Q: What is the target, and where does the antibody sit on it?

A: It is an RloB domain-containing protein from Bacteroidota. The site spans helices, a short strand and neighbouring loops. All structures and binding effects discussed here are computed, so however reasonable they seem, none is a measurement.

Q: The target sequence is: MMKKNEKLLNINVEPKLPQKKILSEQYKMVTELAKESEKVFWIIDFDNINKETRETKKGNKTPLQELKEFYDKTPDNTIIIINNPCLEFWFLLHYEPTLKYFATYADIKKELKKHLSDYEKTEKYFKNSRQDIYQHLKPNLATAINNAILTGSFDFKNTHKGLSEMHIVFNKLGLN

The starting antibody Fv, numbered sequentially along each chain, is: VH: EVQLVESGGGLVKPGGSLKLSCAASGFTSSNKKLSWVRQTPEKRLEWVAMIFSNGSTKYYPDSVKGRFTISRDNAKNTLYLQMSSLRSEDTAMYYCARLGQLDYFDYWGQGTLVTVSS VL: DIQMTQSPASQSASLGESVTITCLASQTIFMLLAWYQQKPGKSPQLLIYATANLHDGVPSRFSGSGSGTKFSFKISSLQAEDFVSYYCQQGLDDTITFGGGTKLEIK

Folding the sequences together gives this model.
């Protein structure tokens, strides 16, 4: 299927976005990447948006409002992918189905370590070949995709639900 | 308010040509994929063309490839469909439609009728 | 091309009943399915995207489910305005295809 349309797919698989940039700066970087790529996935951890929305002075535009505007503004070869609270929820879905709401990274990390006892969000952990997270996760990818589908899609009217839209990345790339 | 308004439909003989227009308003059209979808007299829906916001990335089904050309003018918020070598099976109501990020049609125009008959 | 087989082609039901419409894809489309409503003389309107997500303003009596190749669309507690036509659509590839449609008629 994908090879029949191969003139249409030039996929950049590198993580390009710094985790610490505010949403408007992420949008700028994503927009520039979209000019060079056939498809861009903008993967967003919702916990930071949720926290900053609660901290926004009344009367100012919240990060949640800004995110909604970006659904209209992002280039049409770009797909916004939400993880609530964060990417670690996607990792958790490799081991168990859940819709449980986790407010923070610390909450989800505790649950994830029940399956990946040495898990750390560090460059050293992700590059350690003995602890290569890809090798731990790959056997359960089909399960994770199915579990993520059951979490549904991000809904601005219901943000107190654990979810991962990462399954869309695999679906749009034709990967199972 | 999102609006899509088609024009340019009419009666044309087989082998003829026709150009459809769609005026878009109420959204930033320069950031959205736009499409033409037709509905035959038998009420079958058929996608016939899609164009990305860059104006150069375009897709067609085999049934119209080589005969139809989709184009857009982002400065005028207008979508076009140039149809040539028209056949009787091209008779349909032609809708202009906007695509969301997962290729669903979230807004549709009212349609313009094209009849191909001798 | 991915073929979408929609059934039934027509169905009768009474006010307040529930109905289910099915779409079968010729190959997996994962969850990338949408449902549309079309009233007579009007253009189609989006009801459901990504299998189960309601489009803004769509009543909760509409629901969708499924994955892979088999998908269902359900209307609970049918209202008078629901007796119109419905179409499914796959959005996996750049070759978009629709189901053949289902006309829902009041008994």
């Amino acid at each position: 299927m994908m090879k029949k349309n191969e003139k249409l797919l030039n996929i950049n698989v590198e993580p390009k976005l710094p985790q610490k940039k505010i949403l408007s700066e992420q949008y700028k970087m994503v927009t520039e990447l979209a000019k060079e790529s056939e498809k861009v996935f903008w993967i967003i951890d919702f916990d930071n948006i949720n926290k900053e929305t609660r901290e926004t002075k009344k009367g100012n535009k919240t990060p949640l409002q800004e995110l909604k505007e970006f659904y209209d503004k992002t280039p049409d070869n770009t797909i916004i992918i939400i993880n609530n609270p964060c990417l670690e929820f996607w990792f958790l879905l490799h081991y168990e189905p859940t819709l449980k709401y986790f407010a923070t990274y610390a909450d989800i990390k505790k649950e994830l370590k029940k399956h990946l006892s040495d898990y750390e969000k560090t460059e050293k952990y992700f590059k350690n070949s003995r602890q290569d997270i890809y090798q731990h996760l790959k056997p359960n990818l089909a399960t994770a995709i199915n579990n993520a589908i059951l979490t549904g899609s991000f809904d601005f009217k219901n943000t107190h639900k654990g979810l991962s839209e990462m399954h869309i990345v695999f679906n749009k790339l034709g990967l199972n | 308010e999102v609006q899509l308004v088609e024009s340019g439909g009419g009666l044309v003989k087989p082998g003829g040509s026709l150009k459809l227009s769609c005026a878009a308003s109420g959204f930033t059209s320069s950031n959205k994929k736009l499409s033409w979808v037709r509905q035959t007299p038998e009420k079958r829906l058929e996608w016939v063309a899609m164009i990305f916001s860059n104006g150069s990335t375009k897709y067609y089904p085999d049934s119209v490839k080589g005969r139809f050309t989709i184009s857009r003018d982002n400065a005028k918020n207008t979508l076009y469909l140039q149809m040539s070598s028209l056949r009787s099976e091209d008779t349909a109501m032609y809708y202009c439609a906007r695509l969301g990020q997962l290729d669903y049609f979230d807004y549709w125009g009212q349609g313009t009728l094209v009849t191909v008959s001798s | 091309d991915i073929q979408m087989t929609q059934s039934p082609a027509s169905q009768s039901a009474s006010l307040g009943e529930s109905v289910t419409i099915t779409c079968l894809a010729s190959q997996t489309i994962f969850m990338l399915l949408a449902w549309y409503q079309q009233k007579p003389g009007k253009s189609p309107q989006l009801l459901i995207y990504a299998t189960a997500n309601l489009h803004d303003g769509v009543p909760s009596r509409f629901s969708g489910s499924g994955s892979g190749t088999k998908f269902s669309f359900k209307i609970s507690s049918l209202q008078a305005e629901d007796f119109v036509s419905y179409y499914c659509q796959q959005g996996l590839d750049d070759t978009i295809t629709f189901g053949g449609g289902t006309k829902l008629e009041i008994k």

What does light-chain p.Thr51Ala do?

A: This CDR-L2 threonine has no stable contact with the target, and predicted binding is essentially unchanged. Alanine makes none either, which probably explains the indifference, although a few contacts rearrange elsewhere. The starting design remains the running best.

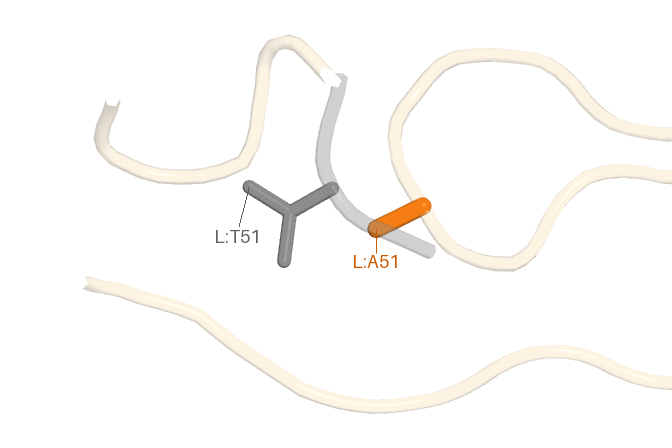
Light-chain p.Thr51Ala, with the old side chain gray and the new one orange; target residues, blue in close-ups, are too distant to appear here. In every panel, a dashed line is a polar contact in that particular model; the text follows the consensus of the predictions, so the two can differ.

Q: And heavy-chain p.Leu102Ile?

A: Leu102, in CDR-H3, rests against target Ile168. The modelled interaction gets weaker, and the mutant cannot be placed reliably on the target. Isoleucine is just as hydrophobic but branches nearer the backbone, so shape may be the problem.

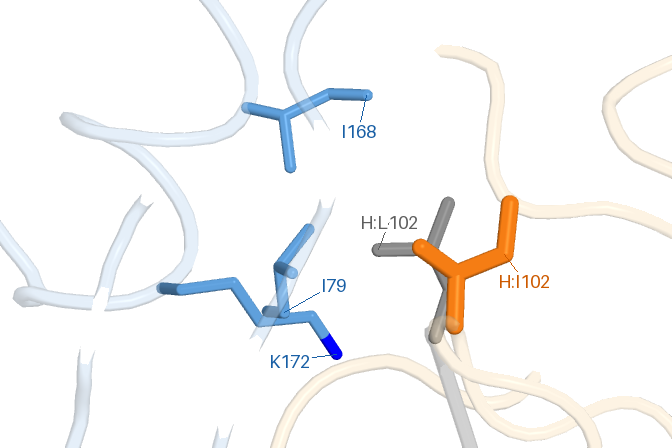
Heavy-chain p.Leu102Ile beside target Ile79, Ile168 and Lys172.

Q: What about light-chain p.Leu92Val?

A: Leu92, in CDR-L3, only grazes target Asn171 and Lys172. The substitution is predicted to be neutral and is not kept. Valine still brushes Asn171, suggesting that leucine's extra carbon contributes little at this edge.

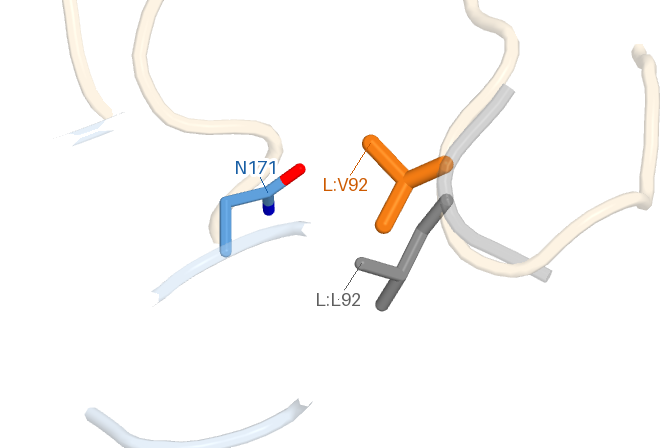
Light-chain p.Leu92Val near target Asn171.

Q: How does heavy-chain p.Leu102Phe fare?

A: It replaces the leucine on target Ile168, and predicted affinity stays about level, so leucine remains. The ring also lies against Ile168, but the antibody shifts. Among other changes, heavy-chain Asp103 loses its salt bridge to target Lys172, while heavy-chain Arg98 gains one to target Asp72. Gains and losses may roughly cancel.

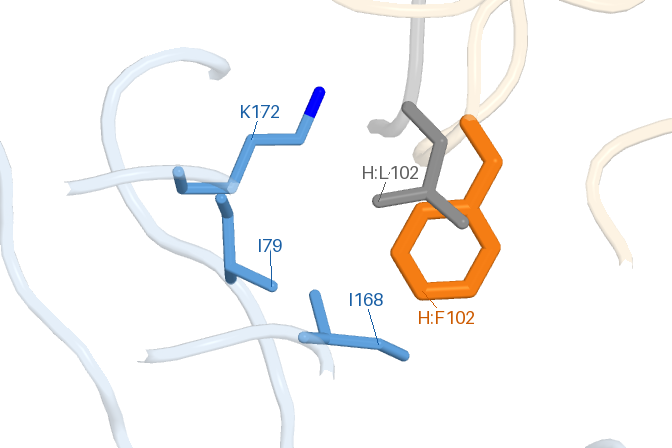
Heavy-chain p.Leu102Phe with target Ile79, Ile168 and Lys172.

Q: What happens with light-chain p.Leu92Lys?

A: The leucine skimming target Asn171 and Lys172 becomes a charged residue. Predicted binding is improved, making this mutant the running best. Lysine itself only brushes target Asn171 and Asn176. Elsewhere, salt bridges form from heavy-chain Arg98 to target Asp72 and from light-chain Asp56 to target Lys68, and light-chain Asn53 meets target Asp155. Lysine may suit this polar edge better than leucine or valine, but its own contacts do not explain the gain.

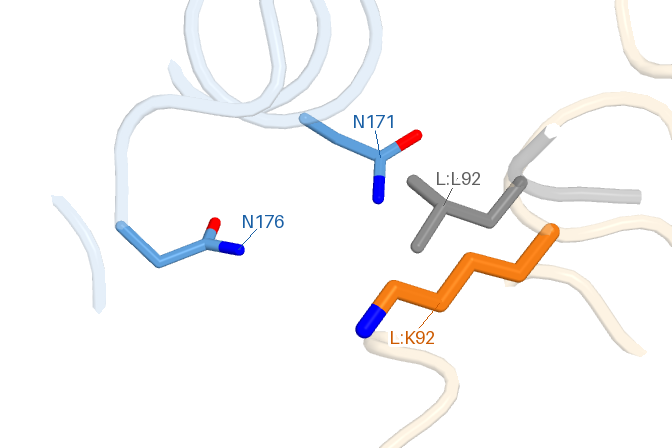
Light-chain p.Leu92Lys near target Asn171 and Asn176.

Q: And heavy-chain p.Asn31Leu?

A: This CDR-H1 asparagine hydrogen-bonds to the backbone of target Asp72 and Lys73, and its own backbone bonds to that of target Asp76. The modelled interaction is about as strong as before, so asparagine stays. Leucine preserves the Asp76 bond and leans on target Lys73 and Pro75, apparently trading polar contacts for packing of similar value.

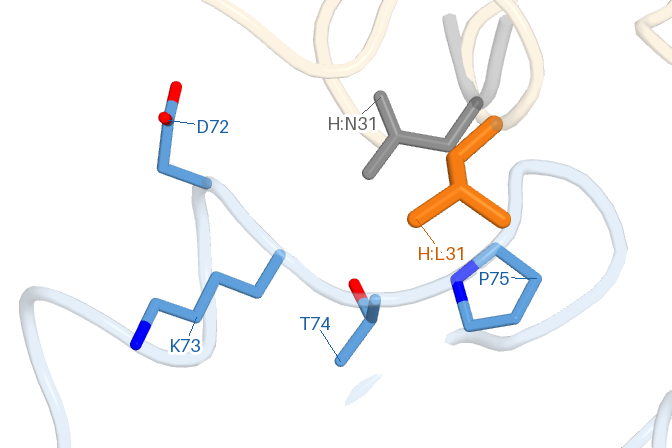
Heavy-chain p.Asn31Leu beside target Asp72, Lys73, Thr74 and Pro75.

Q: What does light-chain p.Asn53Phe/p.Leu54Arg do?

A: In CDR-L2, Asn53 hydrogen-bonds to the backbone of target Phe154 and touches target Asp155, while the Leu54 backbone bonds to target Lys157. Predicted affinity decreases sharply, and no dependable binding arrangement emerges. Phenylalanine cannot supply asparagine's hydrogen bond, and arginine brings positive charge near Lys157. Either could be responsible.

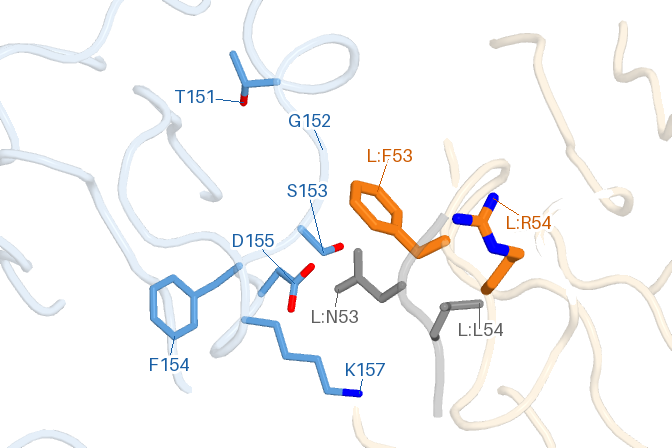
Light-chain p.Asn53Phe/p.Leu54Arg facing the target loop that includes Ser153, Phe154, Asp155 and Lys157.

Q: What about heavy-chain p.Leu102Tyr?

A: The leucine against target Ile168 gives way to a ring bearing a hydroxyl, and predicted binding is reduced. Tyrosine retains that contact and adds a hydrogen bond to target Glu165. However, heavy-chain Asp103 loses its salt bridge to target Lys172, and light-chain Met31 leaves target His167. Phenylalanine loses the same bridge without a net penalty, so the cost of accommodating the hydroxyl may matter too. An added hydrogen bond need not be a net gain.

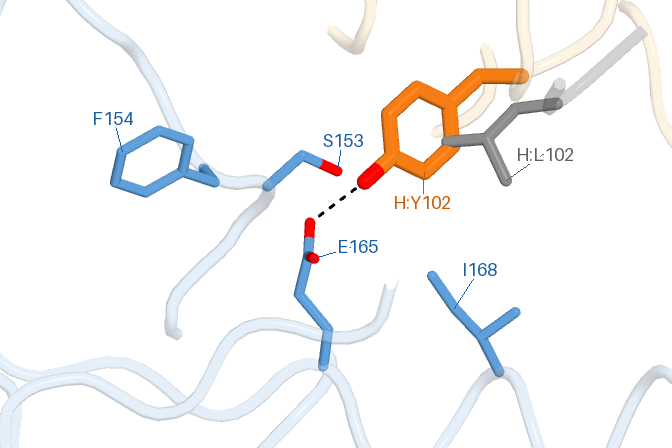
Heavy-chain p.Leu102Tyr among target Ser153, Phe154, Glu165 and Ile168.

Q: And light-chain p.Asp56Met?

A: Asp56, in CDR-L2, forms salt bridges with target Lys68 and Lys157. Replacing it is predicted to be strongly deleterious. Methionine makes only glancing contact with Lys157, and the likely cause is the loss of a negative charge between these lysines.

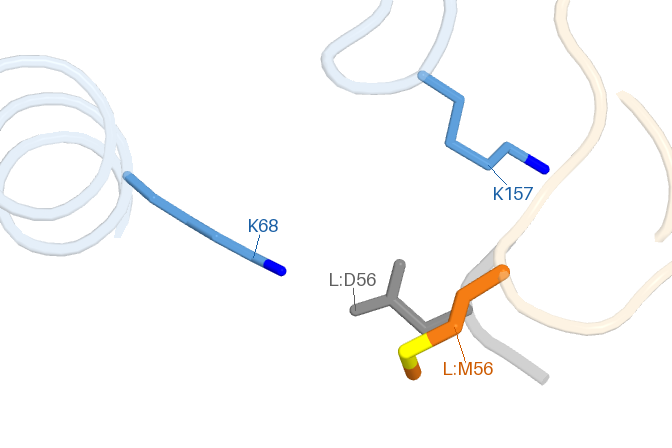
Light-chain p.Asp56Met with target Lys68 and Lys157.

Q: How does heavy-chain p.Ser53Tyr fare?

A: Ser53, in CDR-H2, hydrogen-bonds to target Asp76 through both backbone and side chain. The modelled interaction gets much weaker. With no trustworthy placement there are no contacts to interpret, but a bulky ring probably cannot reproduce serine's short-range bond.

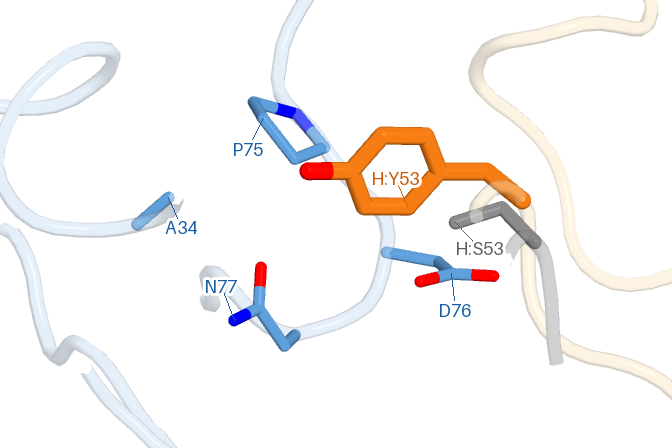
Heavy-chain p.Ser53Tyr near target Ala34, Pro75, Asp76 and Asn77.

Q: What happens with heavy-chain p.Ser53Trp/light-chain p.Phe30Ala?

A: The serine holds target Asp76, while Phe30, in CDR-L1, lies against target Ile149, Asn171 and Asn176. Predicted binding is greatly reduced. Tryptophan keeps the backbone bond and presses against Asp76, but the side-chain bond is gone. Alanine reaches only Ile149. Both losses plausibly hurt, and their shares cannot be separated.

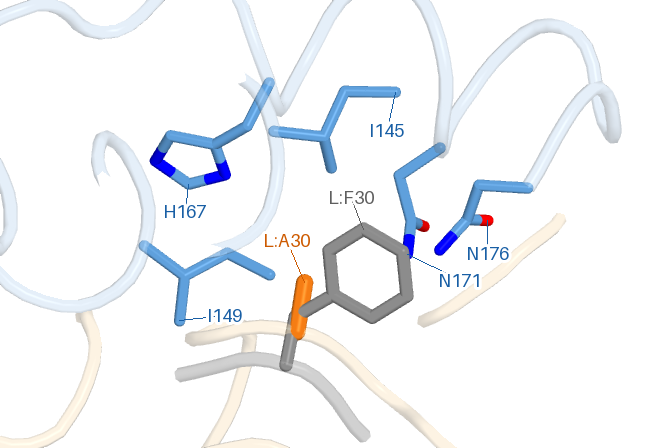
Light-chain p.Phe30Ala with target Ile149, His167, Asn171 and Asn176.

Q: And heavy-chain p.Ser53Thr/light-chain p.Tyr49Phe?

A: This changes the serine on target Asp76 and a framework tyrosine that just reaches target Phe154. Predicted affinity decreases steeply, and the antibody's position becomes uncertain. Threonine retains a hydroxyl, but its extra methyl might crowd the Asp76 contact. Removing the tyrosine hydroxyl could also contribute.

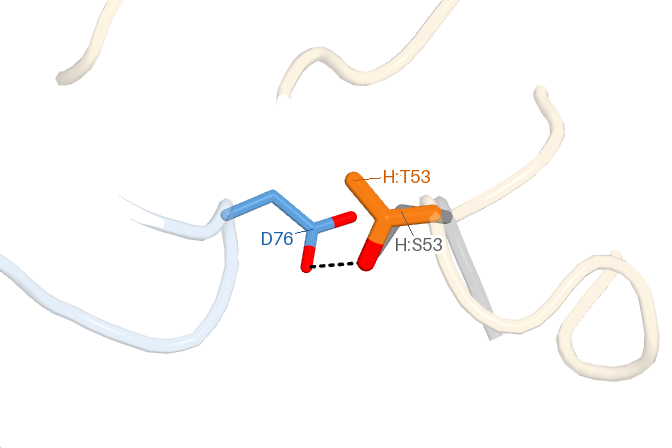
Heavy-chain p.Ser53Thr beside target Asp76.

Q: What about heavy-chain p.Phe52Tyr/light-chain p.Phe30Met?

A: Heavy-chain Phe52 rests on target Asp76, and light-chain Phe30 on target Ile149, Asn171 and Asn176. The modelled interaction gets stronger, and both substitutions join the running best. Tyrosine maintains the Asp76 contact. Methionine keeps Ile149 and Asn171 while exchanging Asn176 for target His167. Its flexible chain may fit that surface better, although neither substitution can be credited alone.

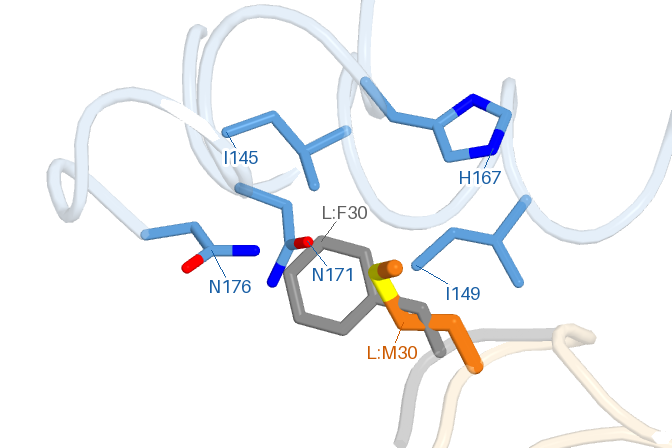
Light-chain p.Phe30Met with target Ile149, His167, Asn171 and Asn176.

Q: What does heavy-chain p.Asn31Gln/light-chain p.Asp56Phe do?

A: The asparagine now touches target Pro75 and bonds to the target backbone at Lys73 and Asp76. The aspartate bridges target Lys68 and Lys157. The pair is predicted to be highly deleterious. Glutamine loses the Lys73 bond, and phenylalanine merely grazes Lys68. Given the result with methionine at light-chain position 56, the missing salt bridges are the likelier cause.

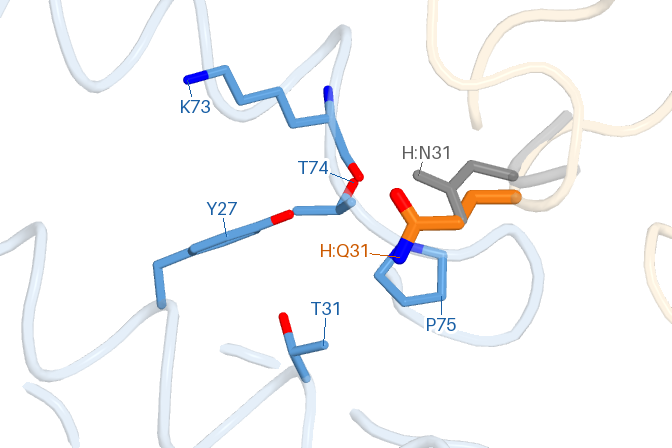
Heavy-chain p.Asn31Gln near target Lys73, Thr74 and Pro75.

Q: And heavy-chain p.Lys33Thr/p.Ser53Thr?

A: Both original residues hydrogen-bond to target Asp76, with Lys33 using its backbone and also lying against it. Predicted binding is severely reduced, and the complex has no well-defined arrangement. Both mutants containing threonine at this serine fare badly, which casts suspicion on it, though it never appears alone.

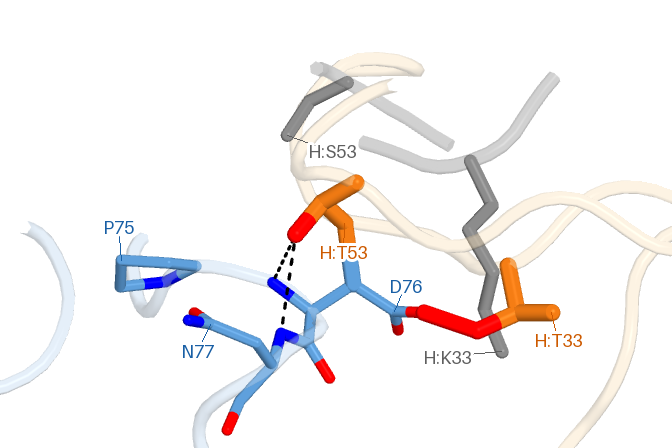
Heavy-chain p.Lys33Thr/p.Ser53Thr around target Pro75, Asp76 and Asn77.

Q: How does light-chain p.Met31Asn fare?

A: Met31, in CDR-L1, sits against target His167 and Ile168. Predicted affinity increases, and this mutant becomes the running best. Asparagine nestles against target Gly152 and hydrogen-bonds to target Ser153 and His167. Light-chain Leu32 takes up the Ile168 contact, and light-chain Asn53 gains a bond to the Ser153 backbone. The shorter amide seems to satisfy polar groups while its neighbour preserves the hydrophobic packing.

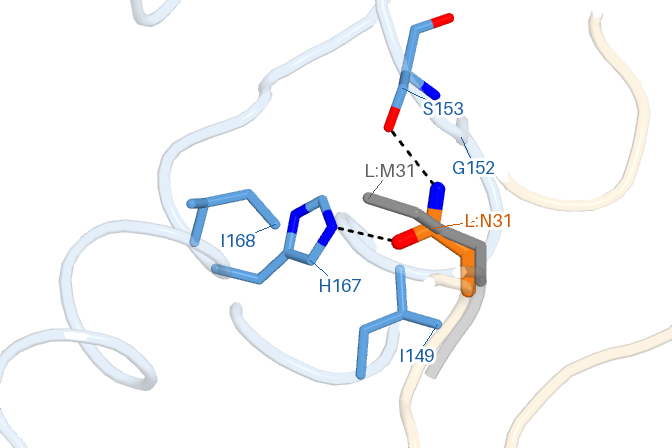
Light-chain p.Met31Asn among target Gly152, Ser153, His167 and Ile168.

Q: Which design is best overall?

A: The one carrying heavy-chain p.Phe52Tyr and light-chain p.Phe30Met/p.Met31Asn/p.Leu92Lys. Its predicted binding is greatly improved over the start, and its interface is modelled with confidence.

Its sequence is: VH: EVQLVESGGGLVKPGGSLKLSCAASGFTSSNKKLSWVRQTPEKRLEWVAMIYSNGSTKYYPDSVKGRFTISRDNAKNTLYLQMSSLRSEDTAMYYCARLGQLDYFDYWGQGTLVTVSS VL: DIQMTQSPASQSASLGESVTITCLASQTIMNLLAWYQQKPGKSPQLLIYATANLHDGVPSRFSGSGSGTKFSFKISSLQAEDFVSYYCQQGKDDTITFGGGTKLEIK

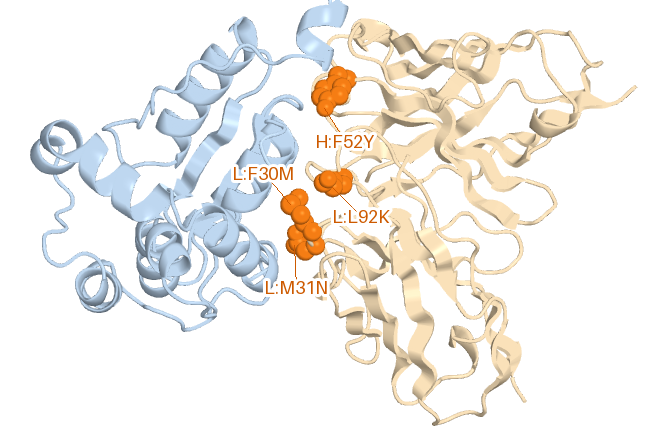
The whole final complex, with the target pale blue, the antibody pale orange and side chains that differ from the start as orange spheres.

Q: What does this target want from a binder?

A: On the heavy chain, the predictions favor a close grip on target Asp76: backbone hydrogen bonds from positions 31, 33 and 53, a small serine hydroxyl at 53 and an aromatic ring at 52. In CDR-H3, Gln101 lies against target Tyr71 and Ile79, and Asp103 pairs with target Lys172. Between them, leucine suits target Ile168, with phenylalanine tolerated.

On the light chain, they favor a negative charge at 56 between target Lys68 and Lys157, and asparagines at 31 and 53 to hydrogen-bond with the target loop around Ser153. Lysine is preferred at peripheral light-chain position 92, and light-chain Met30 is favored in combination with heavy-chain Tyr52.

The predictions argue against enlarging heavy-chain Ser53, putting isoleucine or tyrosine at heavy-chain position 102, making light-chain Asp56 hydrophobic, or combining phenylalanine and arginine at light-chain positions 53 and 54.